Engineer: The target is the probable endopeptidase p60 from Clavibacter sp.: MAFAKKQVLARKPYVWGDEGPNTFDCSGLVYAAYRSAGLGWPNWDRLNSSLYFSYTKHVPLSQLEPGDLLFYSYKGTVNTIHHISIYAGNGMMWEANSKDKGLLFSNIYSVKGLMPYGGRV

The starting antibody Fv, numbered sequentially along each chain, is: VH: EVQLVESGGDLVKPGGSLKLSCAASRFSIKGQVLSWVRQTPDKRLEWVATILPSDDVIYYPDSVKGRFTISRDNAKNTLYLQMSSLRSEDTAMYYCARQKNTALQYWGQGTSVTVSS VL: DVVMTQTPLSLPVSLGDQASISCRSSQSLLDFDGQTFLHWYLQKPGQSPKVLMYKVSKRASGVSDRFSGSGSGTDFTLKISRVEAEDLGVYFCSQNLQIQRTFGAGTKLELK

Here is the predicted structure of the unmutated complex.
């Protein structure tokens, strides 16, 4: 949580395939944030967004807690998940959005295709 | 060094059951991503089961779903594969493996299961 | 399931030769996140498989720099610059783009 906020406030850029320290993509930010907080499981791995969905316990959106993962898909299926973020509470998220927009603190509905379940690490 | 040792492989008849064990040493299995992979007589490798860091998150391929159950006992530092309704195509060498960096980095030596009339 | 096709299935070599093994997937392994979970395993005679390369081009601990991996999308290659006796065995490629992990049929590297 605090790590993701710091990177957004530092205006760190989005680079596809990156997980820090200076550039991130969507799942790279998740990887780095959990690693920096000492959270996640032993051997916390750099996964992709679909694998983070498969590896985590699924939580309905009504039961989200700060730190839970949010997932976005083209077709509502795991293999079409294209974006992941960290829920910050109060309907807001930390994300590495795109090359043009960079790292953001944004509303969870601001990206299309929000999956009906988040992931709890 | 990380060690995984499988046991419990046997000759069983079709329709039978068998429980495999994978004893881990020099690391704790708690919270690890662990898998069973089998090697059939034609030497092909086939993924069989994965247990994720939460013991509630478990995956199987369709070929074994409903017949096989992966579990872990953290107190005994041991992974299990409970197999039921065994078929001849389940004949294989069964390996347990520990995932790291998404690859199966550490493999046991295997235990042999033969399903035959 | 993603089908992994290896060629050749048997690769006879002399020691010191360069060797090249191909792995092709039935669908692109290029994901939306820029991660490619394509791995190589070596099974030496009488042993269990061991990781050789992970994520296309990363060598596992203790693996000689004579091994290199490359490729993207559906086509991947493992190269051995100078084959040594310890390299003999069966090489498997594997993918886990999703949770469903699949393996190629293997390539047996053997002496002529």
């Amino acid at each position: 949580m605090a790590f993701a906020k710091k990177q957004v406030l530092a205006r760190k850029p989005y680079v596809w395939g990156d997980e820090g320290p200076n550039t991130f993509d969507c799942s790279g930010l998740v990887y780095a944030a959990y690693r920096s907080a000492g959270l996640g499981w032993p051997n916390w791995d750099r996964l992709n967004s679909s694998l983070y969905f498969s590896y985590t316990k699924h939580v309905p959106l009504s039961q989200l807690e700060p730190g839970d993962l949010l997932f976005y898909s083209y077709k509502g299926t795991v293999n079409t998940i294209h974006h992941i973020s960290i829920y910050a509470g109060n309907g807001m998220m930390w994300e590495a959005n795109s090359k043009d927009k960079g790292l953001l603190f944004s509303n969870i509905y601001s990206v299309k295709g929000l999956m009906p379940y988040g992931g709890r690490v | 060094e990380v060690q995984l040792v499988e046991s419990g492989g046997d000759l069983v008849k079709p329709g039978g059951s068998l429980k495999l064990s994978c004893a881990a040493s020099r690391f704790s299995i708690k919270g690890q991503v662990l898998s069973w992979v089998r090697q059939t007589p034609d030497k092909r490798l086939e993924w069989v089961a994965t247990i994720l860091p939460s013991d509630d998150v478990i995956y199987y391929p369709d070929s074994v779903k409903g017949r096989f159950t992966i579990s872990r006992d953290n107190a005994k530092n041991t992974l299990y594969l409970q197999m039921s309704s065994l078929r001849s195509e389940d004949t294989a060498m069964y390996y347990c493996a520990r995932q790291k960096n998404t690859a199966l980095q550490y493999w046991g030596q295997g235990t042999s299961v033969t399903v035959s009339s | 399931d993603v089908v992994m096709t290896q060629t050749p299935l048997s690769l006879p070599v002399s020691l010191g030769d360069q060797a090249s093994i191909s792995c092709r997937s039935s669908q692109s392994l290029l994901d939306f996140d820029g991660q490619t979970f394509l791995h190589w395993y070596l099974q030496k005679p009488g042993q269990s498989p061991k990781v050789l390369m992970y994520k296309v081009s990363k060598r596992a601990s203790g693996v000689s720099d004579r091994f290199s991996g490359s490729g993207s999308g559906t086509d991947f290659t493992l190269k051995i610059s100078r084959v040594e006796a310890e390299d003999l065995g069966v090489y498997f490629c594997s993918q886990n783009l999703q949770i469903q992990r699949t393996f190629g049929a293997g390539t047996k590297l053997e002496l002529k």

Analyst: All structures and changes in binding here are predictions, not measurements.

Engineer: How would light Q98G change the interaction with the target?

Analyst: It is predicted to strengthen it, so this becomes the parent sequence. In CDR-L3, glutamine rests against target N79, whereas glycine only grazes target L51. Light Q35 also loses its packing with target N48, so the contacts don't explain the gain.

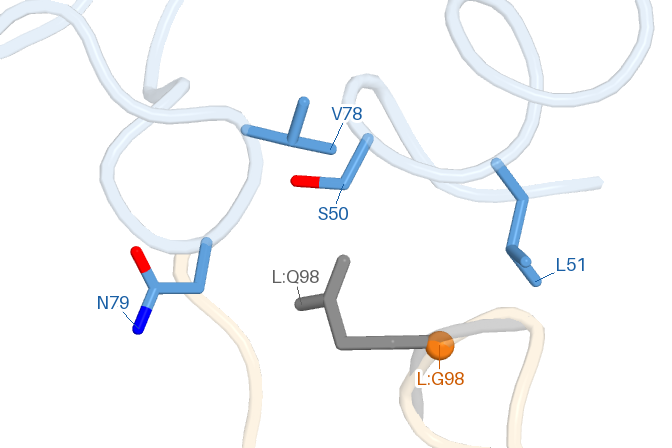
Light Q98G near target L51 and N79, with the old side chain gray, the new orange and target residues blue. In every panel, a dashed line is a polar contact in that particular model; some don't hold up in repeat predictions, and the text doesn't count them.

Engineer: What would you expect heavy V57N + light F32V+F37L to do to binding?

Analyst: Probably weaken it greatly. Heavy V57 lies against target K57. In CDR-L1, F32 meets target Y74, T80 and H82, while F37 covers target L47, N48 and L51. Smaller side chains may fill those surfaces poorly, but the variant cannot be placed reliably.

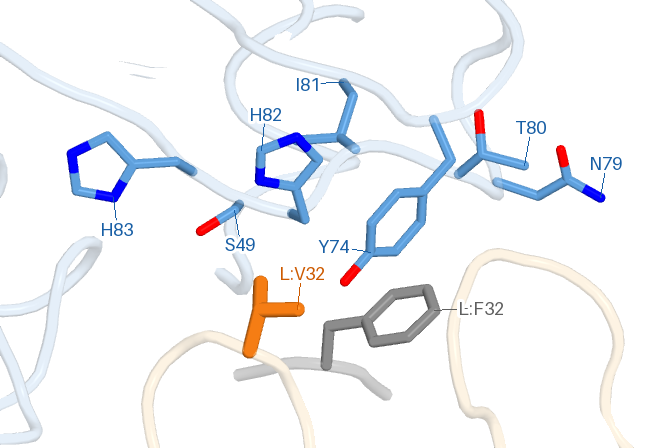
Light F32V beside target Y74, T80 and H82.

Engineer: Would heavy P53L + light D33E+G98R be a gain or a loss?

Analyst: A predicted loss. Heavy L53 still contacts target W41, light E33 keeps the hydrogen bonds to target S27 and S49, and light R98 adds bonds to target N79. Heavy Q32, however, loses its bond to target N43, which may contribute.

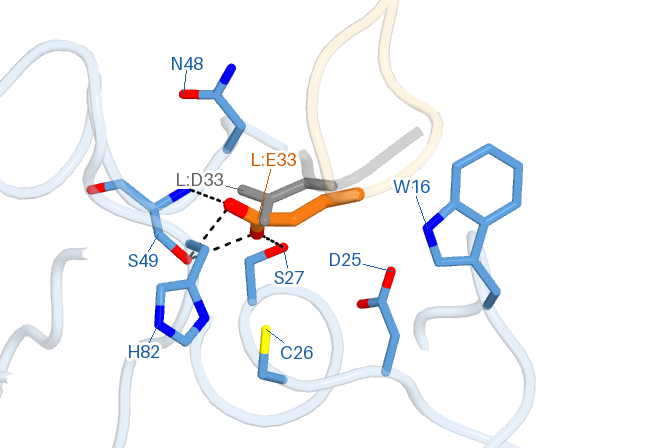
Light D33E among target D25, C26, S27 and S49.

Engineer: Would the antibody bind better or worse after heavy L52M+Y59Q + light D31Y?

Analyst: Much worse, by prediction, with no dependable structure. In the parent sequence, heavy L52 touches target Y55, heavy Y59 hydrogen-bonds to target S54's backbone, and light D31 bonds to target N48. A bulky tyrosine might not fit that last site, but the effects can't be separated.

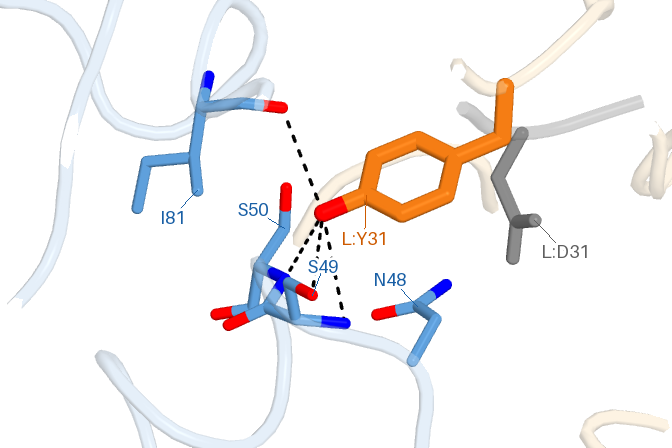
Light D31Y near target N48, S49 and S50.

Engineer: Would heavy V57N alone bind weaker than the parent sequence, or stronger?

Analyst: Far weaker is the prediction. This CDR-H2 valine leans on target K57, and the polar asparagine may give up that packing in this sequence context. The modelled complex is too uncertain to confirm it.

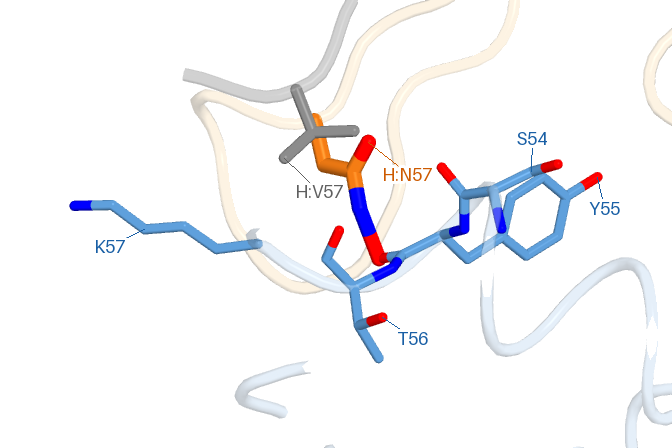
Heavy V57N beside target S54 through K57.

Engineer: Quick check on light D31Q+F37Y+N96W: gain, loss, or wash?

Analyst: A large predicted loss, without a trustworthy placement. Light D31 and F37 both engage target N48, and light N96 skims target L51. Every replacement is larger, so crowding is plausible.

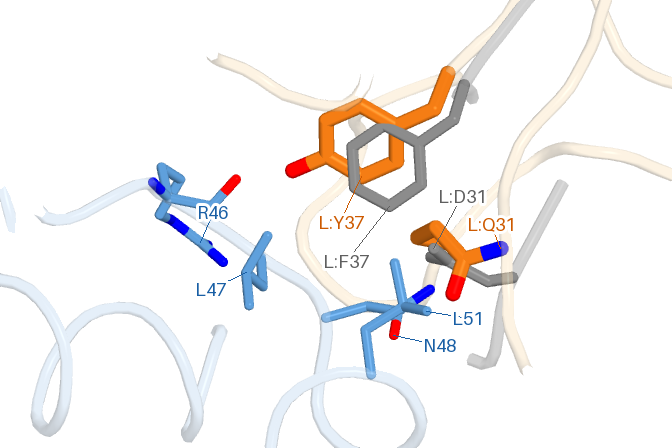
Light F37Y and D31Q, laid onto the parent sequence's pose, near target L47, N48 and L51.

Engineer: How would heavy D56E+V57P + light F32S change the interaction?

Analyst: It is expected to weaken it. The salt bridge from heavy D56 and the packing from heavy V57, both with target K57, fade to glancing contacts. Light S32 makes a backbone hydrogen bond to target W16 but lacks the ring that met target Y74, T80 and H82. Light Q35 settles against target R46, apparently without compensating.

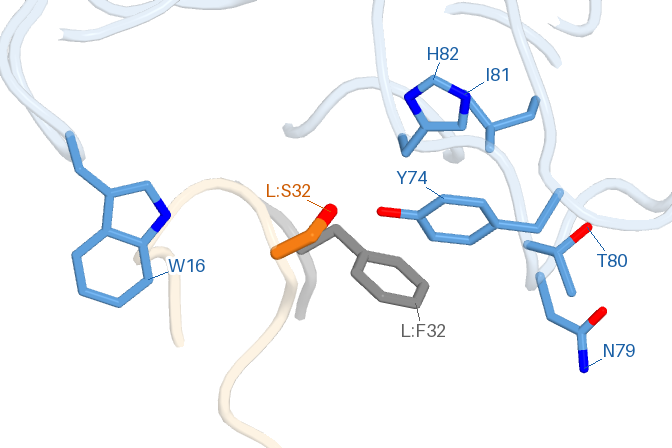
Light F32S near target W16, Y74, T80 and H82.

Engineer: What would you expect from heavy T102E, if anything?

Analyst: I'd expect much weaker binding. This CDR-H3 threonine sits at the edge of target D45, R46 and L47. Glutamate may be too long, or be repelled by target D45, though no reliable structure shows which.

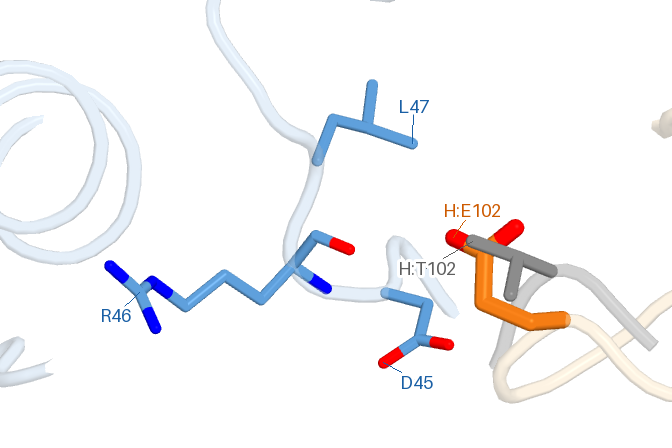
Heavy T102E beside target D45, R46 and L47.

Engineer: Would heavy G31L + light F32L+Q35G be a gain or a loss?

Analyst: A computed loss. Heavy L31 gains packing with target P42, and light G35 trades faint contact with target R46 and N48 for W16 and G17. Light L32 retains target H82 but loses Y74 and T80. New backbone hydrogen bonds from CDR-L1 to target W16 and D25 may not repay the missing aromatic surface.

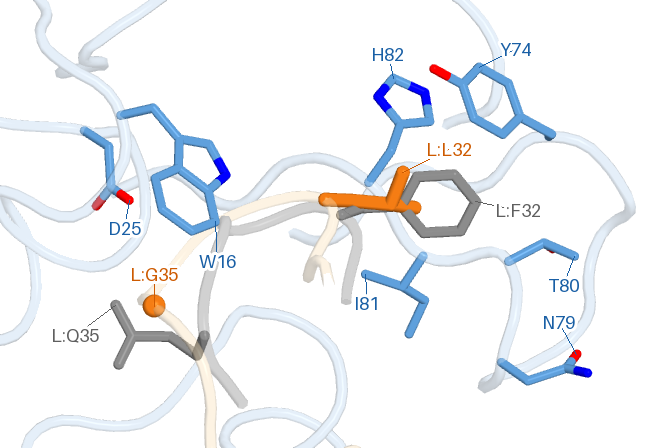
Light F32L and Q35G with target W16, D25, Y74 and H82.

Engineer: Better or worse after heavy L52Q+P53I + light D33F?

Analyst: Far worse in the prediction, and the binding arrangement is unresolved. Heavy L52 and P53 offer nonpolar surfaces to target Y55 and W41, respectively. Light D33 hydrogen-bonds to target S27 and S49, which a phenylalanine side chain cannot do. Any of these substitutions could contribute.

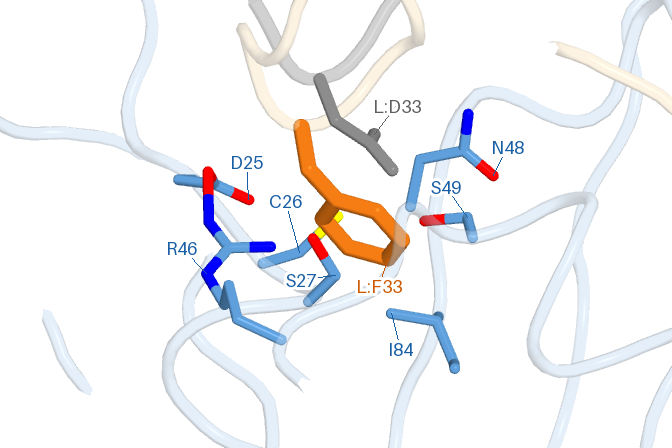
Light D33F, laid onto the parent sequence's pose, near target D25, S27 and S49.

Engineer: Would heavy V57N + light Q35L+L97R bind weaker or stronger?

Analyst: Stronger, as modelled, making it the new parent sequence. Light L35 nestles against target R46 and N48, which glutamine only brushed, and light R97 gains a backbone hydrogen bond to target N48. Light D33 adds a backbone bond with target G17. Heavy N57 swaps packing against target K57 for a bond to target S54's backbone, and heavy D56 loses its salt bridge. Since heavy V57N alone fares so badly, one or both light substitutions seem to offset or accommodate it.

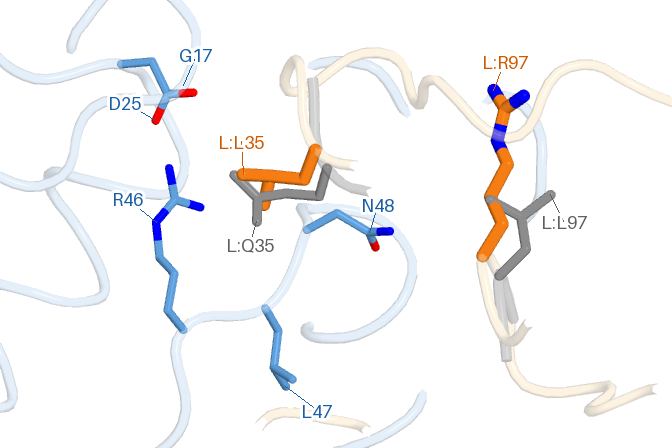
Light Q35L and L97R near target R46, L47 and N48.

Engineer: Heavy Q32S+P53I + light L30H: gain, loss, or wash?

Analyst: A predicted loss. Heavy I53 and light H30 keep their respective contacts with target W41 and W16, but the shorter heavy S32 loses a faint touch on target P42 and N43. Light D33's backbone bond moves from target G17 to W16, and light I99 comes away from target Y55, a possible cost.

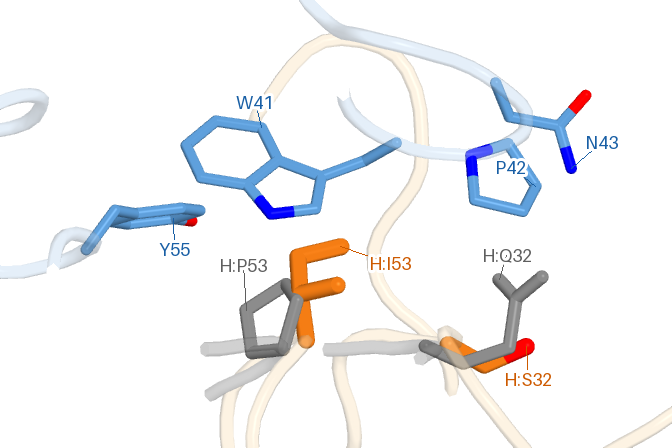
Heavy P53I and Q32S with target W41, P42 and N43.

Engineer: How would light D33Q+L35I+G98Y change the interaction?

Analyst: It is predicted to weaken it sharply, leaving no credible complex. Glutamine may disturb light D33's bonds to target S27 and S49, isoleucine branches differently against target R46 and N48, and tyrosine adds bulk near target L51. None can be singled out.

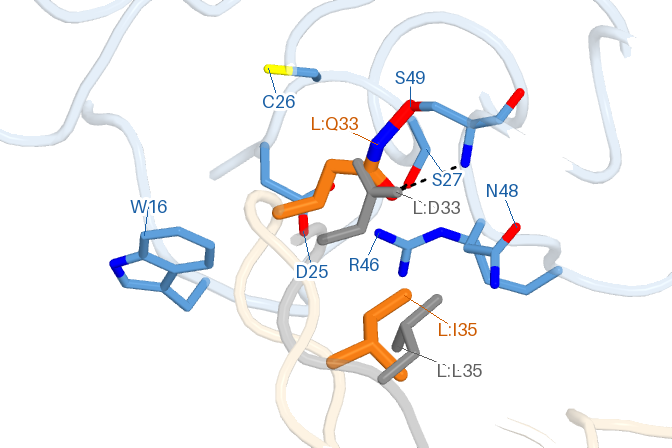
Light D33Q and L35I near target S27, R46, N48 and S49.

Engineer: What would you expect heavy S54Q+Y59H + light G98L to do?

Analyst: I'd expect stronger binding, and this becomes the parent sequence. Light L98 reaches target N79, adding packing that glycine lacked. Heavy Q54 trades contact with target T56 for slight touches on target K57, R120 and V121. Heavy H59 loses the bond to target S54's backbone, and light D33 its bond to target G17. The leucine is a plausible but unproven source of the gain.

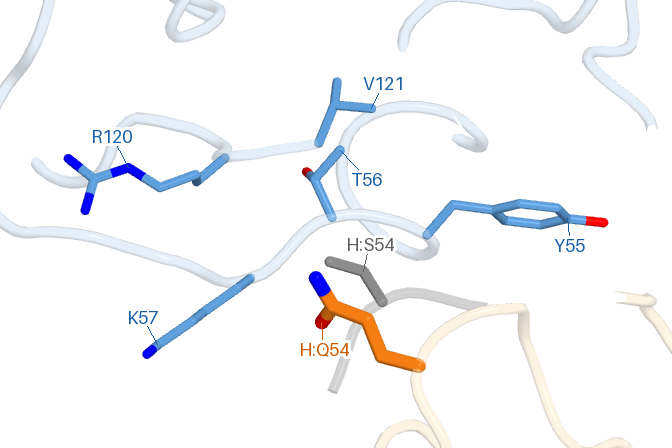
Heavy S54Q near target T56, K57, R120 and V121.

Engineer: Would heavy H59Y be a gain or a loss?

Analyst: Neither, by prediction, so histidine stays. Tyrosine restores the packing and hydrogen bond at target S54, suggesting that these add little here.

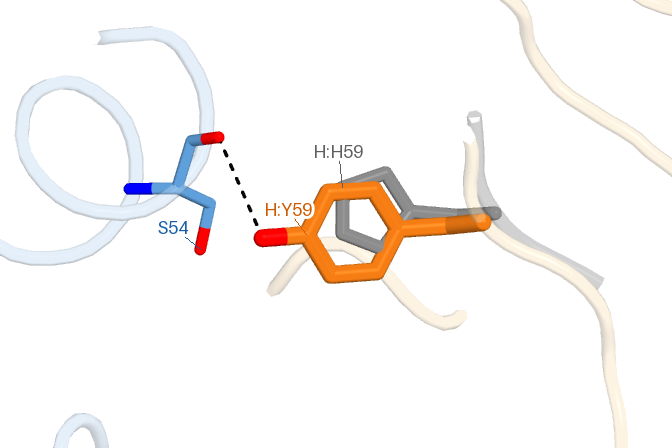
Heavy H59Y beside target S54.

Engineer: Better or worse after light I99V?

Analyst: Neither; predicted binding is similar, and isoleucine stays. Both branched, nonpolar side chains meet target Y55, so the extra carbon seems dispensable. Light D33 regains its backbone bond with target G17 without evident benefit.

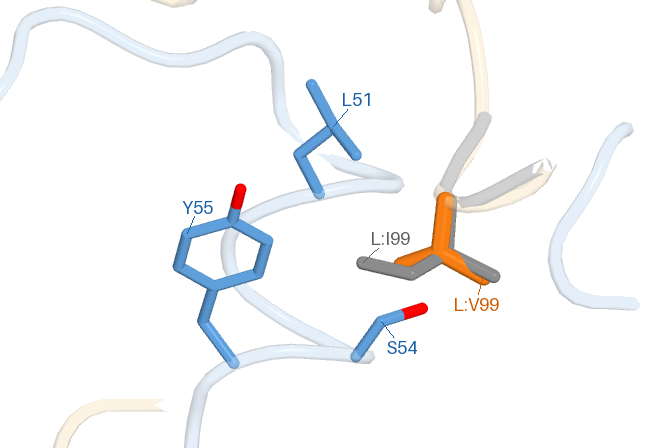
Light I99V near target L51, S54 and Y55.

Engineer: Which design comes out best overall?

Analyst: The one carrying heavy S54Q+V57N+Y59H + light Q35L+L97R+Q98L. It is predicted to bind far better than the start, with moderate confidence in its interface: VH: EVQLVESGGDLVKPGGSLKLSCAASRFSIKGQVLSWVRQTPDKRLEWVATILPQDDNIHYPDSVKGRFTISRDNAKNTLYLQMSSLRSEDTAMYYCARQKNTALQYWGQGTSVTVSS VL: DVVMTQTPLSLPVSLGDQASISCRSSQSLLDFDGLTFLHWYLQKPGQSPKVLMYKVSKRASGVSDRFSGSGSGTDFTLKISRVEAEDLGVYFCSQNRLIQRTFGAGTKLELK

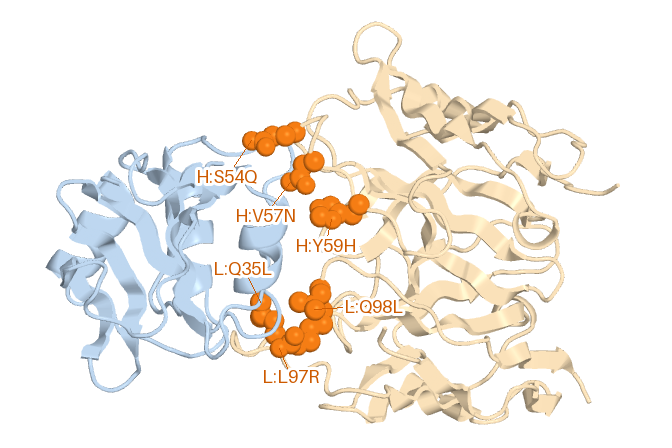
The final complex, with the target pale blue, the binder pale orange and side chains that differ from the start as orange spheres.

Engineer: What does this target want from a binder?

Analyst: The predictions favor a CDR-L1 with short hydrogen-bond acceptors at light 31 and 33 for target N48, S27 and S49, and phenylalanines at light 32 and 37 for the patches around target H82 and L47. These positions only change alongside others, so those preferences are inferred. The best design also has leucines at light 35 and 98 against target R46 and N79, and a backbone bond from light R97 to target N48.

Nonpolar side chains cover the target's aromatics: heavy V33, heavy L52 and light isoleucine or valine 99 at Y55, heavy P53 at W41, and light L30 at W16. Heavy Q99 and N101 add hydrogen bonds to target Y55 and D45.

The predictions argue against glutamate at heavy 102, against heavy V57N without its accompanying light substitutions and, less certainly, against shrinking light F32 or enlarging light D31 and D33.